Q: The target is a bacterial transcriptional regulator of the XRE family.

Target sequence: MTAQIIKRNGKPEYAVLPYDEYQDMVARLEDLEDIAAADEVMAALKRGEEELIPAELGDALMQGESPIRVWRQYRGVTQAALANAAGITAAYVSQLEAGKRQPSVEVLRAMARKLSVDIDDLLSAAAD

Starting binder: MTFLERQREQVYKIVEGTEEKKERVVSRMVVLVEKLQEEYPEVSEEEMSWFILKFIIAEAKKLQ

Predicted complex (target, then binder):
Amino acid sequence: MTAQIIKRNGKPEYAVLPYDEYQDMVARLEDLEDIAAADEVMAALKRGEEELIPAELGDALMQGESPIRVWRQYRGVTQAALANAAGITAAYVSQLEAGKRQPSVEVLRAMARKLSVDIDDLLSAAAD
Amino acid sequence: MTFLERQREQVYKIVEGTEEKKERVVSRMVVLVEKLQEEYPEVSEEEMSWFILKFIIAEAKKLQ
Repeated sequence: MTAQIIKRNGKPEYAVLPYDEYQDMVARLEDLEDIAAADEVMAALKRGEEELIPAELGDALMQGESPIRVWRQYRGVTQAALANAAGITAAYVSQLEAGKRQPSVEVLRAMARKLSVDIDDLLSAAAD
Repeated sequence: MTFLERQREQVYKIVEGTEEKKERVVSRMVVLVEKLQEEYPEVSEEEMSWFILKFIIAEAKKLQ
């Protein structure tokens, strides 16, 4: 390390180093941050907290289809079964899937549990 | 166009900000794709797309 230290009142305050060494340091930090970010989600995938899904399901979600409907159909769950699990009517599930109403947190939590997904996977419906 | 090129286009399409921010997200996405292909060689590129998209969105928020 060839940094020169600038002190104020005996306390190191600034460091002066060649610009190419600064750029190398920044690049190495960015590489480590990229690896850490990827490792975090890879670990979540290995723990079963995330899953890889079929392309057609991902396409439906990106096109703004109701996440509740998309995940329910992917899991093979009827509207009636989802309603029973959430303590609501099948008609209410139909309204939630159509975007006509917004579910409470408690309803979302129950639906997420029944569908084996994170609550956040169902909240993306707001982008509809 | 290659899978990585398509994912790079997705970053530029959906991430708001400077080109520097977008390239930082691309760099992280490339590392993720490489790890996915290494750990899950049997999974198609299309099956990875939603997972990668969620990652792109999350990382863009962190880099705000």

A: All structures and outcomes here are computed, with each effect inferred by comparing modelled interfaces rather than measured.

Q: What does the first trial, L53Y in the binder's third helix, do?

A: Predicted affinity is higher, so this becomes the incumbent. Leucine rests against target M62; tyrosine keeps that contact and reaches target A125, while binder W50 gains target D121. The larger ring probably covers more surface.

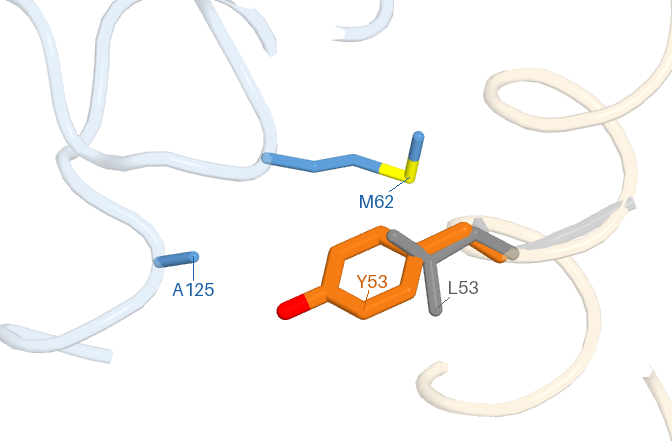
L53Y beside target M62 and A125, with the old side chain gray, the new orange and target residues blue. These views use one predicted model apiece and draw its polar contacts as dashes; only those that persist from model to model count as bonds in the text.

Q: What about V31A, in the second helix?

A: It is predicted to bind far more weakly and is dropped. Valine nestles among target D34, I35 and A38, whereas the alanine variant cannot be placed reliably. Alanine may be too small to fill this spot.

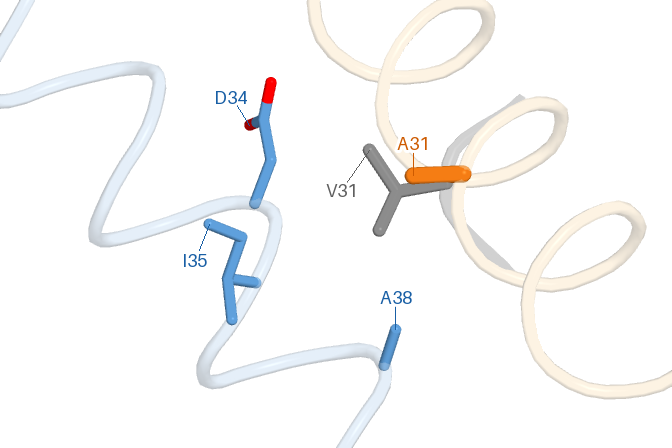
V31A, overlaid on the earlier pose, with target D34, I35 and A38.

Q: And R28E, in the same helix?

A: Predicted affinity is lower, so arginine stays. It forms salt bridges with target E33 and D34. Glutamate touches target D34 and A37 but brings a negative charge close to D34, which likely repels it.

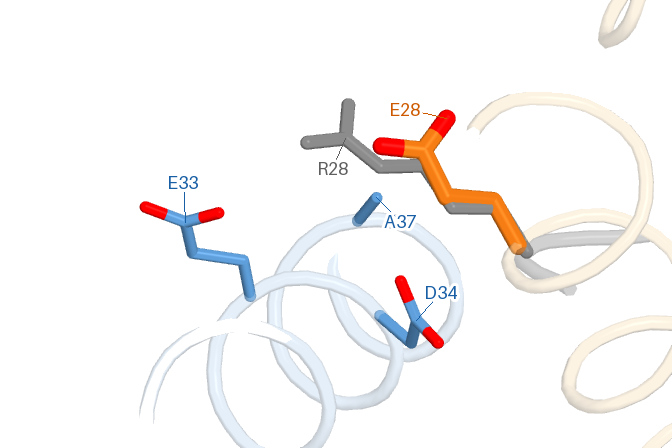
R28E with target E33, D34 and A37.

Q: How do L36V and Y40F fare, in the second helix and following loop?

A: The pair underperforms in silico and is discarded. Both positions still touch target M42, and phenylalanine adds target L45. However, binder L32 loses target M42, and binder W50 trades target G58 and W71 for M62. Neither swap can be singled out.

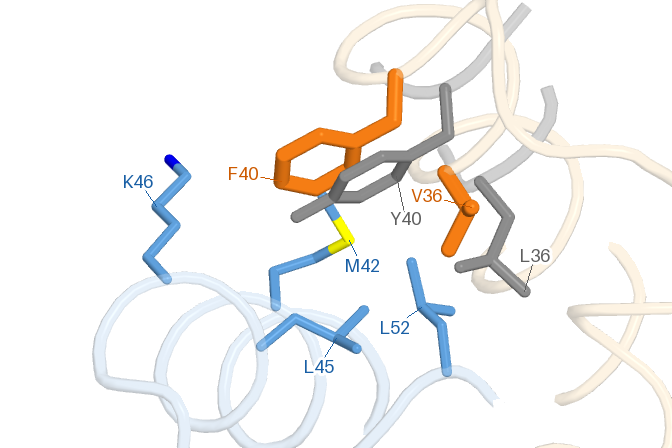
L36V and Y40F with target M42, L45, K46 and L52.

Q: What happens with R24N and L32F, both in the second helix?

A: Predicted affinity is much lower, and the incumbent stands. Asparagine gives up arginine's salt bridges to target E30, E33 and D34. Phenylalanine contacts target A37, A38 and V41, where leucine met A38, V41 and M42. The binder also repositions, losing S27's hydrogen bond to target D34. Either swap could be responsible.

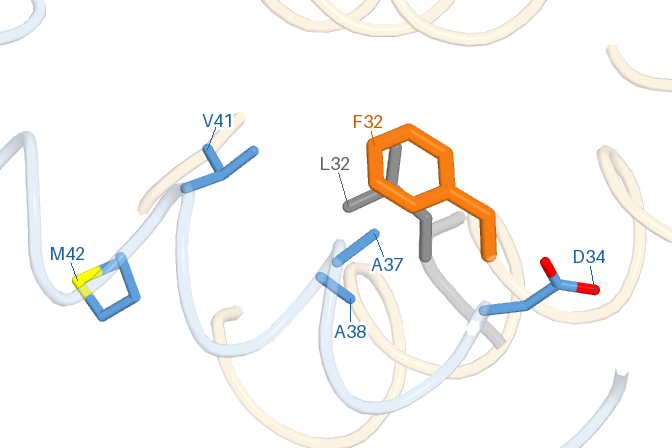
L32F with target D34, A37, A38, V41 and M42.

Q: And R24F with E47M, in the third helix?

A: Together they are predicted to diminish binding, so neither is kept. Phenylalanine loses arginine's salt bridges and makes no lasting contact. Glutamate only grazed target residues 52 to 55; methionine lies against I53 and P54, with a backbone hydrogen bond to I53. Meanwhile, binder W50 loses target W71 and D121. The losses apparently outweigh the gains.

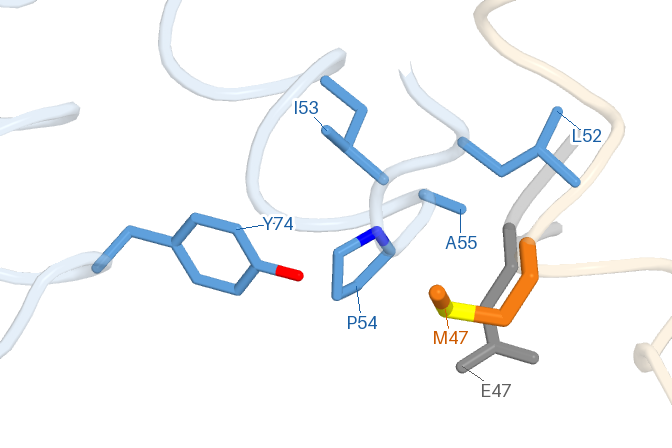
E47M with target L52, I53, P54, A55 and Y74.

Q: What does F55H do in the third helix?

A: Predicted affinity is essentially unchanged, and phenylalanine stays. It covers target A37, A38 and V41, while the more polar histidine keeps only V41. New contacts elsewhere, including binder F51 with target E51, may compensate.

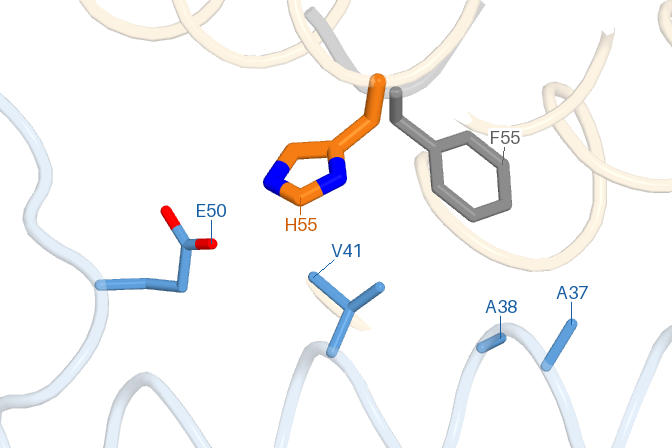
F55H with target A37, A38, V41 and E50.

Q: What about E47L alone?

A: It underperforms badly in silico and is dropped. Leucine sits more closely against target I53 and P54 than glutamate did, but binder W50 again exchanges target W71 and D121 for M62. These contacts don't explain so large a decline.

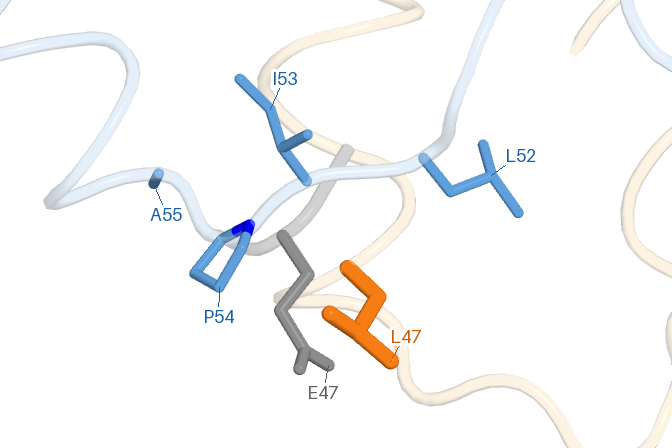
E47L with target L52, I53, P54 and A55.

Q: And E47D with its neighbour M48F?

A: This variant is predicted to bind more tightly and becomes the incumbent. The shorter aspartate contacts target P54 and hydrogen-bonds to the backbone of A55. Phenylalanine reaches target L52, where methionine had no consistent partner, although binder V43 loses L52. Both new interactions may help, but their shares are unknown.

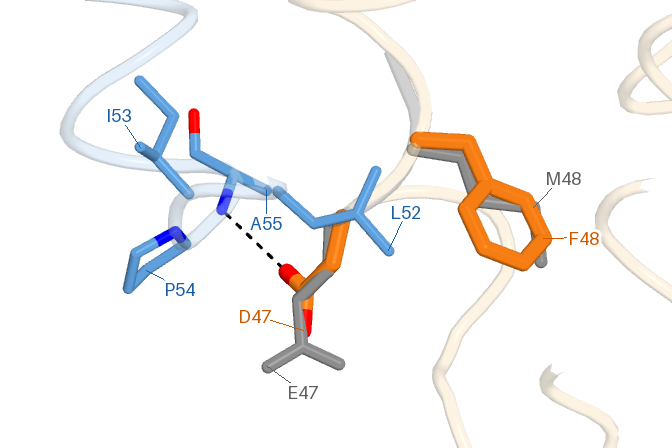
E47D and M48F with target L52, I53, P54 and A55.

Q: What if D47E and Y53L restore those two starting residues?

A: Predicted affinity is far lower, so D47 and Y53 remain. Glutamate loses the hydrogen bond to target A55 and merely skims the surface, while leucine, like tyrosine, touches target M62. Binder F48 is still present, so it seems insufficient alone.

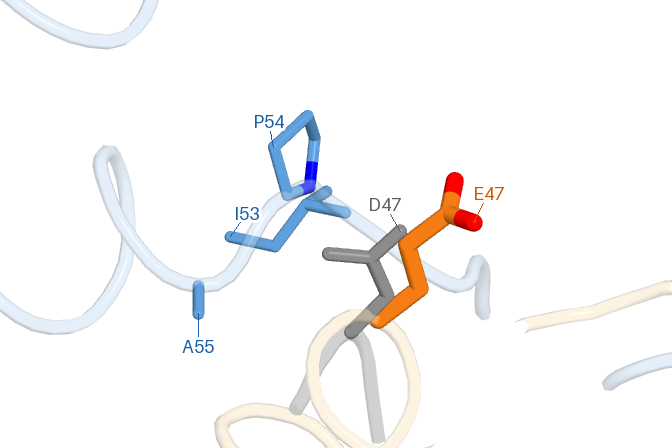
D47E with target I53, P54 and A55.

Q: How does M1P fare, at the binder's N-terminus?

A: It performs about equally in silico and is not adopted. Neither methionine nor proline engages the target.

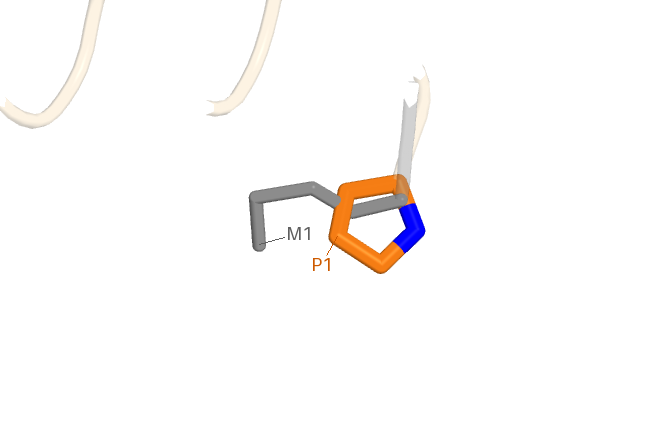
M1P, with no target residue close enough to draw.

Q: And E59V, in the third helix?

A: It is predicted to diminish binding sharply and is discarded. Glutamate only brushes target A37, whereas valine contacts target D34. The binder settles differently, and its R24 loses the salt bridges to target E33 and D34. That rearrangement may account for the decline.

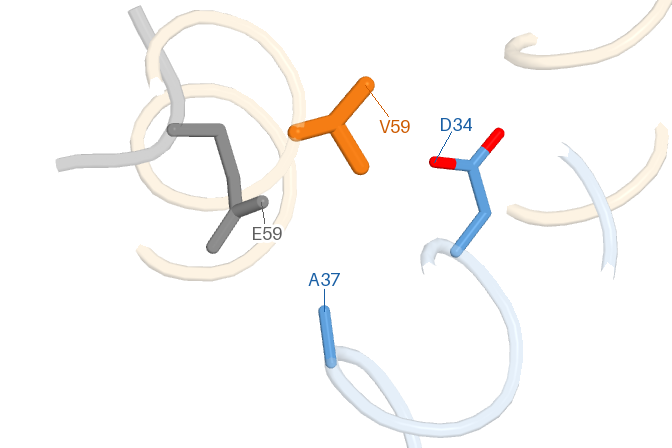
E59V with target D34 and A37.

Q: What about R24L with W50F, in the third helix?

A: Predicted affinity holds level, and the incumbent stays. Leucine still touches target E30 without arginine's salt bridges, while phenylalanine matches tryptophan's contacts with target I53, G58, L61 and M62. The smaller ring appears adequate and those bridges dispensable, unless the swaps offset each other.

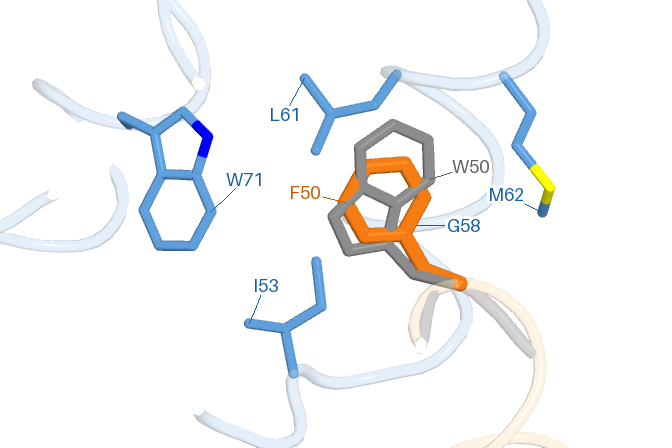
W50F with target I53, G58, L61, M62 and W71.

Q: And Y40V with K54Y, in the third helix?

A: This pair is predicted to bind much more weakly and is dropped. Binder Y40 lies against target L45 and L52, which the small valine hardly reaches. At position 54, tyrosine finds no regular partner and loses lysine's salt bridges to target E50 and D121. Either loss could matter.

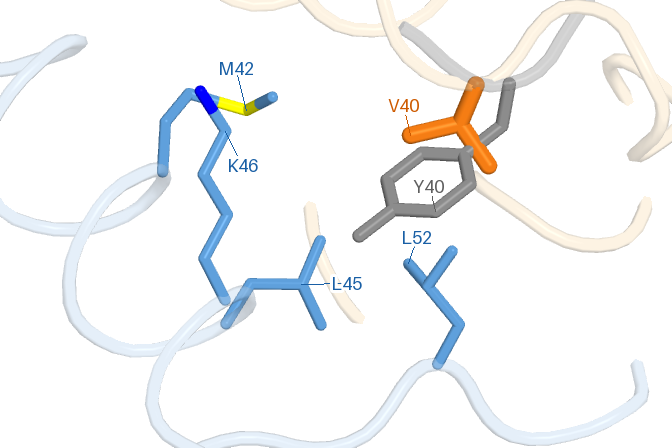
Y40V with target M42, L45, K46 and L52.

Q: What comes of Q10F, in the first helix, with V31T?

A: Predicted affinity is drastically lower, and neither is kept. Glutamine grazed target M62 and valine sat among target D34, I35 and A38, but the variant has no dependable placement. Given V31A, threonine's polar hydroxyl is a plausible cause, though Q10F may contribute.

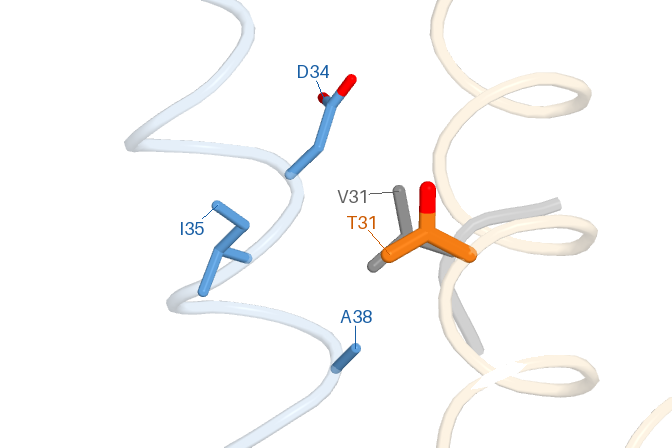
V31T, overlaid on the earlier pose, with target D34, I35 and A38.

Q: And E42D, in the loop before the third helix?

A: No real change in binding is predicted, so glutamate stays. The swap preserves the charge, and neither side chain maintains contact with the target.

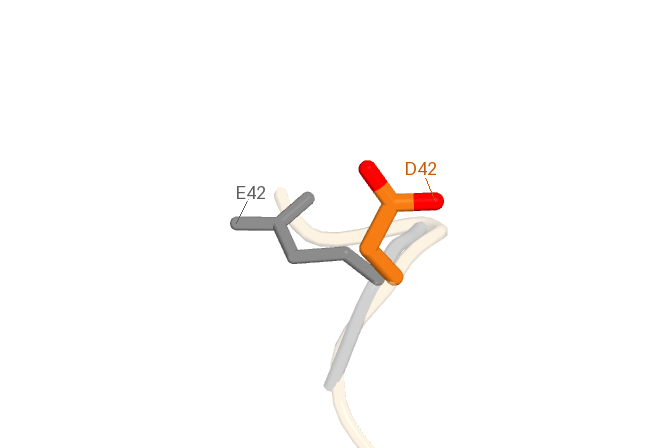
E42D, with no target residue near enough to show.

Q: What does R28N do?

A: It is predicted to bind about as tightly and is not carried forward. Asparagine loses the salt bridges to target E33 and D34 and scarcely reaches D34. This suggests that R28E suffered more from repulsion than from missing bridges.

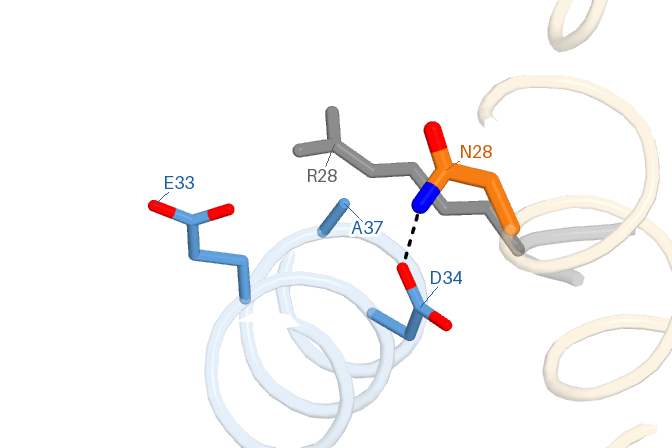
R28N with target E33, D34 and A37.

Q: And E59P?

A: It underperforms in silico, leaving the incumbent in place. Proline lacks even glutamate's faint contact with target A37, and binder R24 and R28 both lose their salt bridges to target E33. Proline and valine both suit helices less well than glutamate, which may explain the two results here.

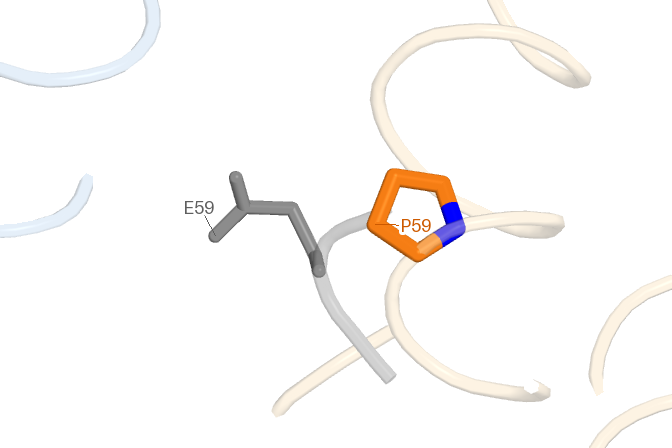
E59P, with the old binder overlaid on the new pose and no target residue close enough to draw.

Q: Which design is best overall?

A: The one carrying L53Y, E47D and M48F. Its predicted affinity is far higher than the starting binder's, and its interface is modelled with confidence.

Final sequence: MTFLERQREQVYKIVEGTEEKKERVVSRMVVLVEKLQEEYPEVSEEDFSWFIYKFIIAEAKKLQ

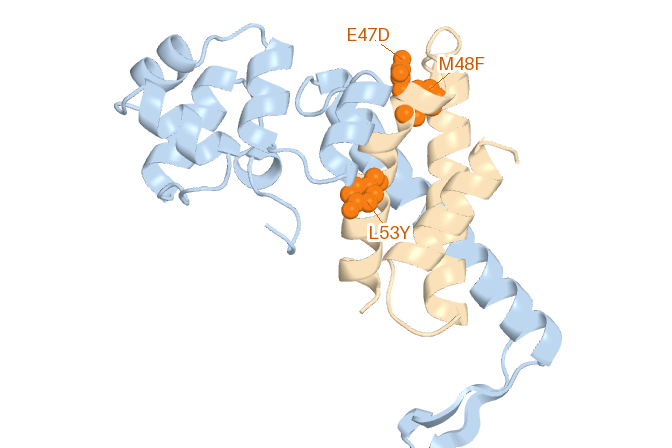
The final complex, with the target pale blue, the binder pale orange and the changed side chains as orange spheres.

Q: What does this target want from a binder?

A: The predictions favor a nonpolar core spanning two helices. Binder V31, L32 and L36 cover the target's surface from I35 to M42, with valine at 31 looking especially important. Aromatics at binder positions 40, 48, 50, 51, 53 and 55 meet target V41, L45, L52, I53 and M62, with apparent room for phenylalanine at 50 or histidine at 55. At 47, a short aspartate that hydrogen-bonds to target A55 is favored, in combination with F48 and Y53.

Around this core, binder R24, R28, K35, K54 and K62 pair with the target's acidic residues, although either arginine can give way to a neutral residue in some variants. The predictions argue against a negative charge at 28, alanine at 31, leucine at 47, valine or proline at 59, and giving up Y40 and K54 together.